The target is a bacterial transaldolase.

Target sequence: MKFFIDTANLEQIREAQDLGILDGVTTNPSLMAKEGISGAEAIKQHYKTICEIVDGDISAEVLSTTYEEMIKEGEELAAIHPNIVVKIPMIKDGVKALKYFF

Starting minibinder sequence: SLLDRIFDGLLDAVDANDPERIFLLLVRLAANFPPKRRKLEVEFEAIVDDGGIETYRFLSDSEDEDEPAWLVARDPNGNFVPVPDEEYERAR

Modelled complex:
């Protein structure tokens, strides 16, 4: 069983990691904004910081809905850190993007 | 190829809004094609028997050597759990 915490709050992430139960983190732009994180560079840096805290899967969501934009966004997210898991929505262009990355 | 047929089926299942078929095709993908270097996750919703909406997440990577290399599902409580071995054998 894998346990993921759904937050962008670093204190919560550190606490979960210290308990030794954390297998990964999920977050999204709304959770990032709640922590005062917005804009592409700040978001990328925040993902990188999470990857430094947690040795596990860090789920990063692709927000684009067209194939061409999804593959560009996914490549950018994946380049942040090897632990990044690129999350692709299951829509028609998402299936095409999934095949591209696979 | 089998890979092409699986992805064609996924396109059809997404277009038909058929989450049970999406799940089964993702299991077949995992059973026949081990993960590469890219960690991937897909998410989809299903209406369950009591009328609730559950979110299923297919994670293409696993930390446990004894589990299928890249397939877990998210249960109704949001936890990633391994797909049972019998589902993989059926999907092969």
């Amino acid at each position: 069983m894998k346990f993921f915490i759904d937050t962008a709050n670093l204190e919560q992430i550190r606490e979960a990691q210290d308990l030794g139960i954390l297998d990964g983190v999920t977050t999204n732009p709304s959770l990032m904004a709640k922590e005062g994180i917005s804009g592409a560079e700040a978001i990328k840096q925040h993902y990188k910081t999470i990857c430094e805290i947690v040795d596990g899967d860090i789920s990063a969501e692709v927000l684009s809905t067209t194939y061409e934009e999804m593959i560009k966004e996914g490549e950018e997210l994946a380049a942040i850190h090897p632990n990044i898991v690129v999350k692709i929505p299951m829509i028609k262009d998402g299936v095409k993007a999934l095949k591209y990355f696979f | 190829s089998l890979l092409d047929r699986i992805f064609d089926g996924l396109l059809d299942a997404v277009d038909a809004n058929d989450p049970e078929r999406i799940f089964l095709l993702l299991v077949r993908l995992a059973a026949n094609f081990p993960p590469k270097r890219r960690k991937l996750e897909v998410e989809f919703e299903a209406i369950v028997d009591d009328g609730g909406i559950e979110t299923y997440r297919f994670l293409s990577d696993s930390e446990d050597e004894d589990e299928p290399a890249w397939l877990v599902a998210r249960d109704p409580n949001g936890n990633f759990v391994p797909v049972p071995d019998e589902e993989y054998e059926r999907a092969r």

All structures and binding effects here are computed rather than measured, so they may be mistaken.

Round 1 mutates the binder from L to V at position 11, L to Y at position 29 and E to Y at position 67. This variant is thought to be less able to bind the target. In the first helix, V11 meets target K92 and V95 as L11 did. Position 29 still touches target F102, and loop position 67 stays off the interface. Farther away, binder F80 and V81 lose their packing against target F4 and M1. These contacts single out no mutation, and the start remains the best design so far.

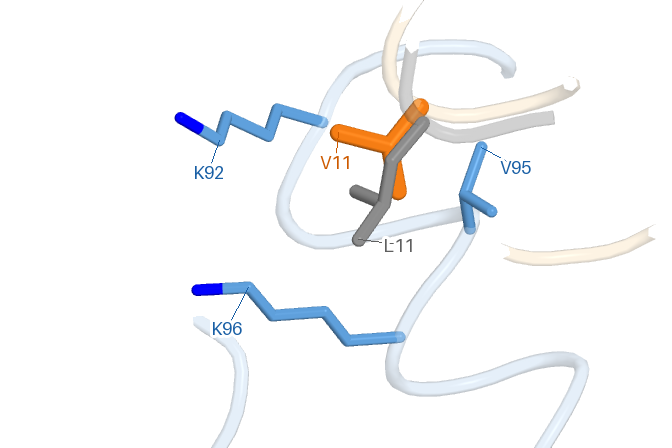
L to V at position 11, with the old side chain in gray, the new one in orange and target K92, V95 and K96 in blue. Throughout, dashed lines are the polar contacts of just the one model drawn; the text counts only contacts that most of the models share.

Round 2 tries V to W at position 42 and L to V at position 59. The pair is expected to lower affinity sharply. On the first strand, W42 faces target M90 and L98 as valine did, while the shorter V59 loses target V85. Binder F80 also comes off target F4. Tryptophan may be too bulky here, though its effect cannot be separated from that of position 59. Neither mutation is kept.

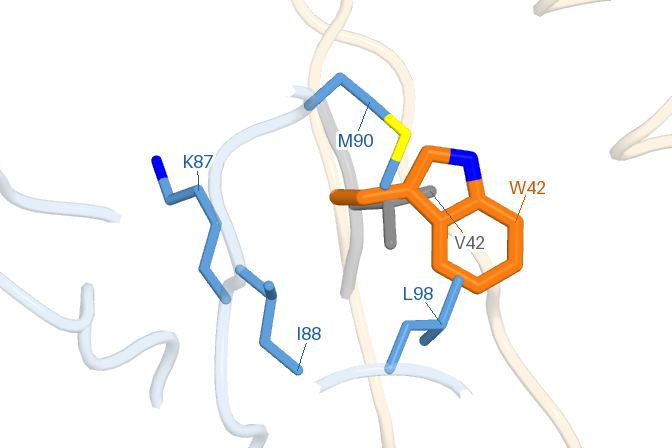
V to W at position 42, with target K87, I88, M90 and L98.

Round 3 changes F to D at position 7, V to S at position 14 and E to Q at position 41. Our model suggests that these greatly hinder recognition of the target. Beforehand, binder F7 lies against target L98, K99 and F102, binder V14 meets target M90, I91 and V95, and binder E41 hydrogen-bonds to target S59. The variant cannot be placed reliably, so its contacts are unknown. Polar groups plausibly suit that largely hydrophobic surface poorly. The set is dropped.

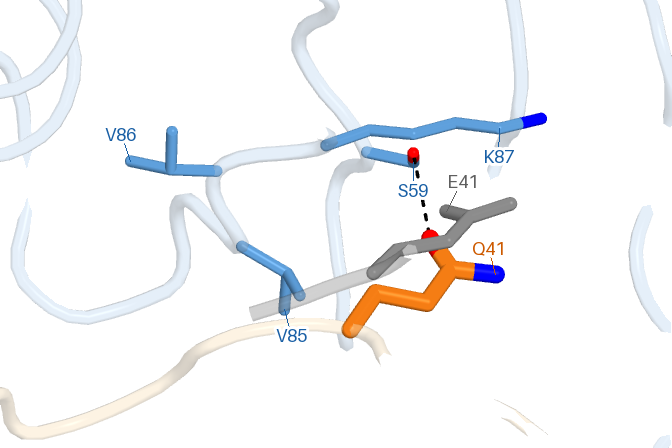
E to Q at position 41, with target S59, V85, V86 and K87.

Round 4 combines D to Y at position 4, K to E at position 39 and E to Y at position 41. The model says this weakens the interface. Y4 rests against target K99 without the former salt bridge. E39 gives up the bridge to target D57, which would likely repel it, and only grazes target P82. Y41 keeps the backbone pairing with target V86 but loses the hydrogen bonds to S59 and I88. The binder shifts on the target, and the mutations are discarded.

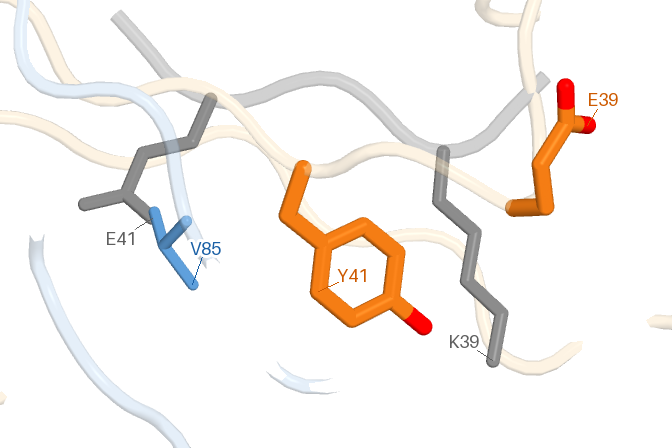
E to Y at position 41 and K to E at position 39 near target V85, with the old binder laid onto the new pose.

Round 5 tests L to Q at position 11, K to L at position 39 and V to F at position 42. Per the model, these probably impair recognition severely. No dependable bound arrangement emerges, so only the old contacts offer clues. Leucine cannot replace lysine's salt bridge to target D57, glutamine is polar where leucine met target V95, and phenylalanine may crowd target M90 and L98. None is carried forward.

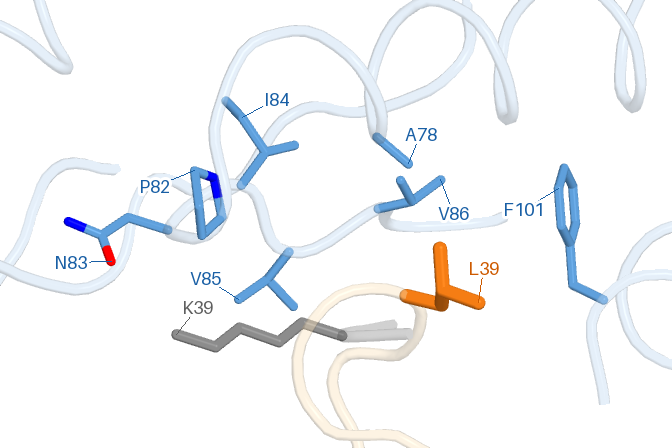
K to L at position 39, with target A78, P82, V85, V86 and F101.

Round 6 changes F to Y at position 58 and S to I at position 60, both on the second strand. The variant is thought to be better able to bind the target. Position 58 has no lasting target contact either way, whereas I60 reaches target F102, which serine did not. Binder K36 gains a hydrogen bond to the backbone of target Y100, although some contacts go, including binder K39's backbone bond to target V86. Added hydrophobic packing may explain the gain, but neither mutation is tested alone. Both enter the best design so far.

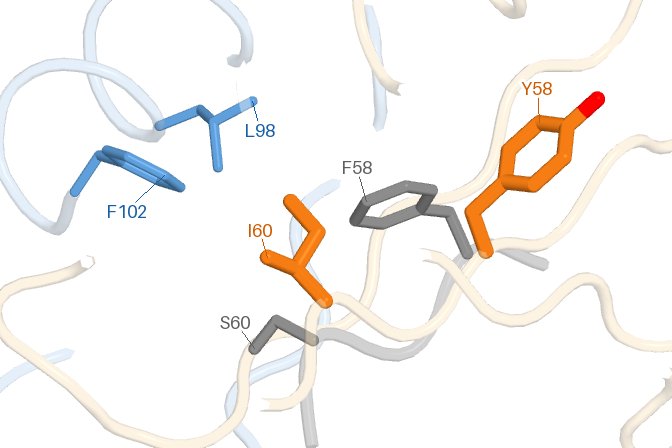
S to I at position 60 and F to Y at position 58, with target L98 and F102.

Round 7 tries E to F at position 67 and A to L at position 73. These are expected to leave affinity about the same. Neither position holds a target contact before or after, so the added hydrophobic bulk presumably has nothing to engage. Binder R37 picks up target E75 and F101 without evident benefit. The pair is not kept.

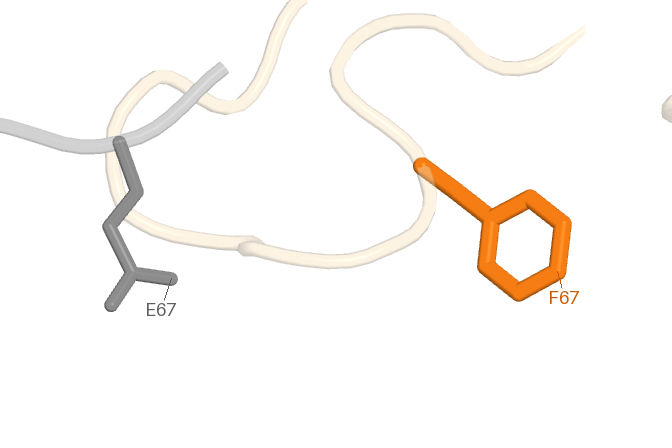
E to F at position 67, with the old binder laid onto the new pose and no target residue close enough to draw.

Round 8 brings I to V at position 22, D to E at position 61 and V to Y at position 72. Our model suggests that the combination enhances recognition. Binder E61 and Y72 both reach target K2, which their predecessors did not. The longer acid forms a salt bridge, despite lying near negative target D57, and the ring lies against the lysine. Binder V22 settles onto target M90, which I22 only brushed, while binder I60 loses target F102. Engaging K2 is a plausible source of the gain. All three mutations are carried forward.

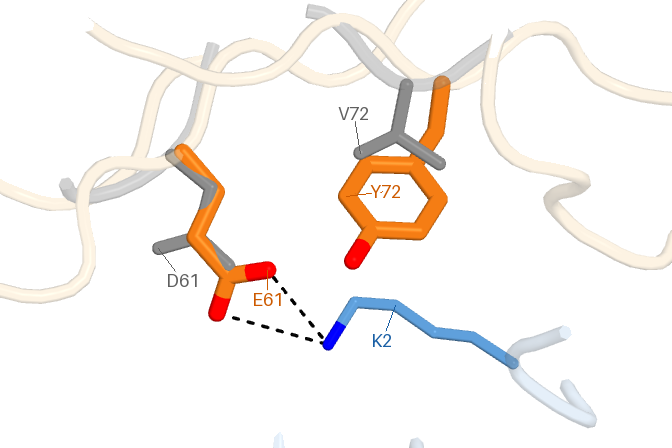
D to E at position 61 and V to Y at position 72, with target K2.

Round 9 changes Y to W at position 72 and V to L at position 81. The model says the interface stays about as strong. W72 lies against target K2 as tyrosine did, and L81 takes over valine's contact with target M1. Similar chemistry seems to do similar work at both sites. The round 8 design stays.

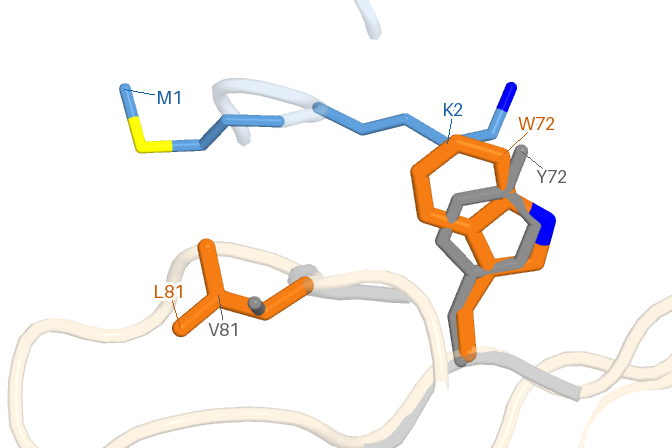
Y to W at position 72 and V to L at position 81, with target M1 and K2.

Round 10 tests E to W at position 41 and R to N at position 74. Per the model, the pair probably causes a large loss of recognition. W41 keeps the backbone bonds to target V86 and I88 and spreads across target F4, T26, S59 and K87, but the hydrogen bond to S59 disappears. N74 loses arginine's faint contact with target D6 and T26. A site lined by serine and lysine likely suits a carboxylate better than a large ring, even one that touches more surface. Both mutations are dropped.

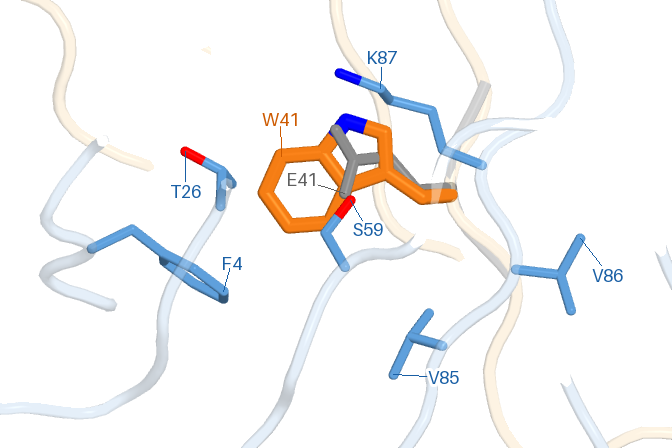
E to W at position 41, with target F4, T26, S59 and K87.

Round 11 tries R to L at position 37 and L to Y at position 59. The variant is thought to be about as able to bind as the best design so far. In the loop, L37 retains target F101 and adds A78 and V86. Y59 retains target K2, adds V85 and hydrogen-bonds to D57. However, binder V14 lets go of target I91 and V95, which may offset these additions. Neither mutation is adopted.

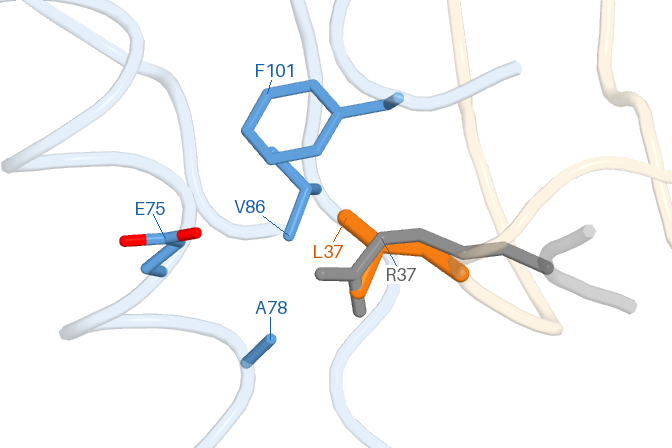
R to L at position 37, with target E75, A78, V86 and F101.

Round 12 pairs P to K at position 34 with R to L at position 37. These are expected to leave affinity essentially intact. K34 only skims target F102, as proline did. L37 again reaches target A78, V86 and F101, and binder V14 again loses target I91 and V95. The repetition suggests a trade between loop and helix contacts. The round 8 design still stands.

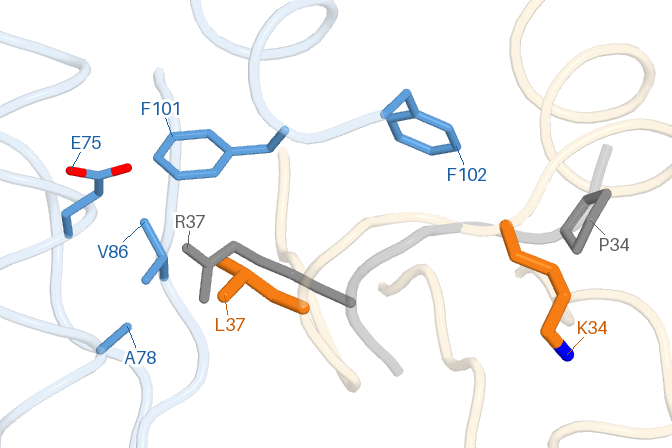
R to L at position 37 and P to K at position 34, with target A78, V86, F101 and F102.

Round 13 changes F to W at position 44 and R to S at position 74. Our model suggests that recognition is largely unaffected. Either ring at position 44 covers target M90, while S74 gives up the marginal contacts with target D6 and T26. Since losing R74 is tolerated here, W41 looks the likelier cause of the decline in round 10. The pair is not retained.

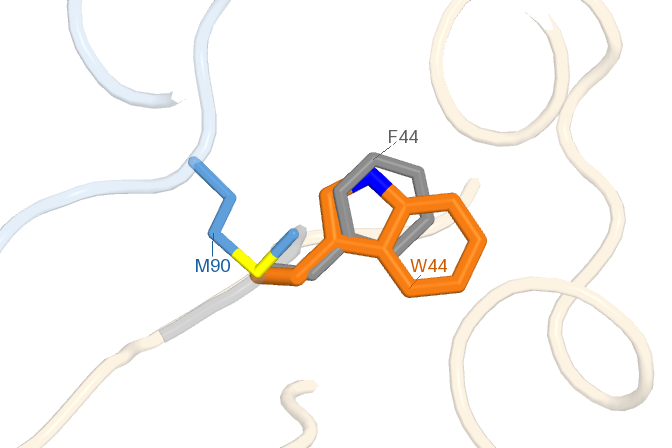
F to W at position 44, with target M90.

Round 14 tests L to K at position 3 and R to T at position 57. The model says this strengthens the interface. Binder L3 has no persistent target contact at this stage, whereas K3 lies against target F102. Binder R57 held a positive charge near target K87, which neutral T57 only brushes, and binder E41 now forms a salt bridge with that lysine. Relief of repulsion is a reasonable explanation, though K3 may also contribute. Both join the best design so far.

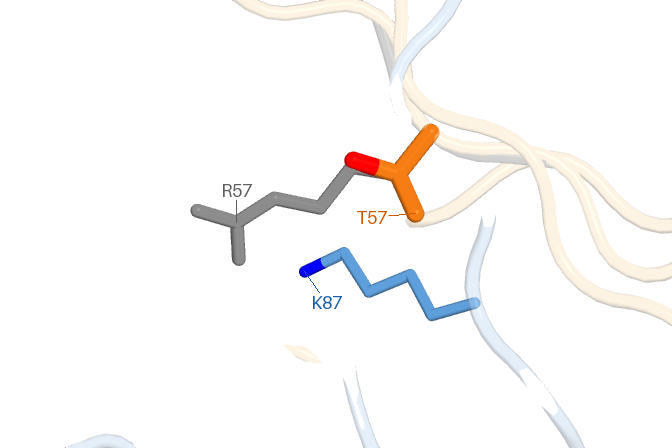
R to T at position 57, with target K87.

Round 15 combines F to L at position 7, F to K at position 33 and Y to V at position 72. Per the model, these probably impair recognition. L7 keeps target K99 but no longer reaches L98 or F102. K33 is left at the fringe of target F102, where phenylalanine made firm contact, and V72 loses target K2. Each removed ring takes some packing with it, so the cost may be shared. The set is discarded.

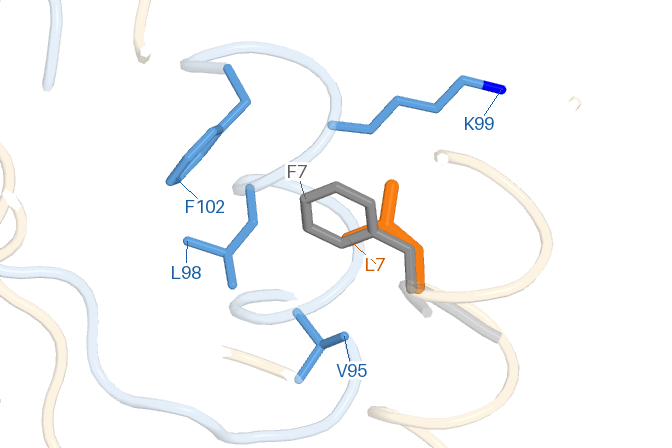
F to L at position 7, with target V95, L98, K99 and F102.

Round 16 tries G to N at position 78 and F to Y at position 80. The variant is thought to bind about as well as the best design so far. Where glycine only grazed target F4, N78 rests against it and hydrogen-bonds to its backbone and to target T26. Y80 preserves the contacts with target K2 and F4. Perhaps balancing this, binder N79 loses its own bond to the target F4 backbone, and binder E41 its salt bridge to target K87. Neither mutation is kept.

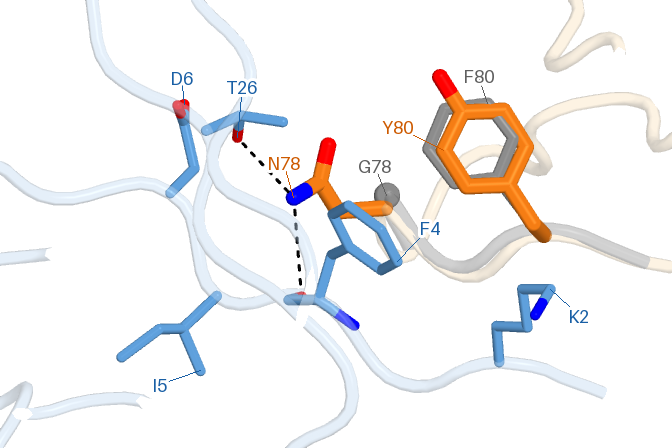
F to Y at position 80 and G to N at position 78, with target K2, F4 and T26.

The best design overall comes from round 14 and is predicted to bind far better than the start. It accumulates the mutations of rounds 6, 8 and 14, giving K3, V22, T57, Y58, I60, E61 and Y72.

Final sequence: SLKDRIFDGLLDAVDANDPERVFLLLVRLAANFPPKRRKLEVEFEAIVDDGGIETYTYLIESEDEDEPAWLYARDPNGNFVPVPDEEYERAR

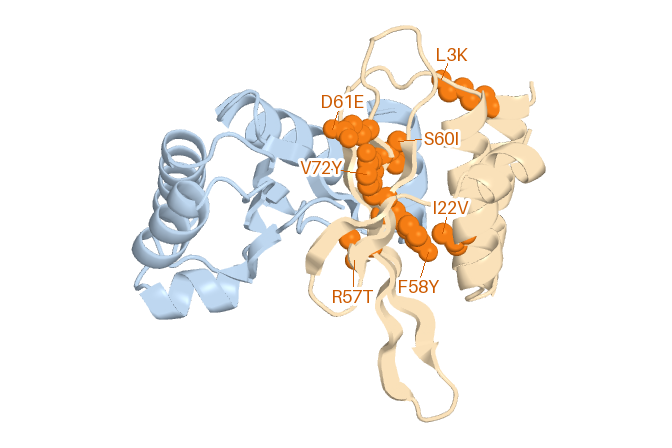
The final complex, with the target in pale blue, the binder in pale orange and side chains that differ from the start as orange spheres.

The predictions favor a binder whose first strand pairs with the target backbone at V86, I88 and M90 and matches the nearby charges. That means lysine at position 39 for target D57, glutamate at 41 for target S59 and K87, and a compact valine at 42 against target M90 and L98. Binder E43, never varied, also bridges to target K87, and either F or W serves at position 44.

On the hydrophobic surface running from target M90 to F102, they favor keeping rings at binder positions 7 and 33 and aliphatic side chains at 11 and 14. Around target K2, they favor glutamate at binder position 61 and an aromatic residue at 72, with binder F80 pairing to the backbone. Near target K87, a neutral residue at binder position 57 appears preferable to arginine.

The predictions disfavor large rings at binder positions 41 and 42, loss of the positive charge at 39, and polar replacements at 7, 11 and 14. Extra contacts alone do not reliably raise predicted affinity. Because every round changes several residues, each single-position preference remains an inference.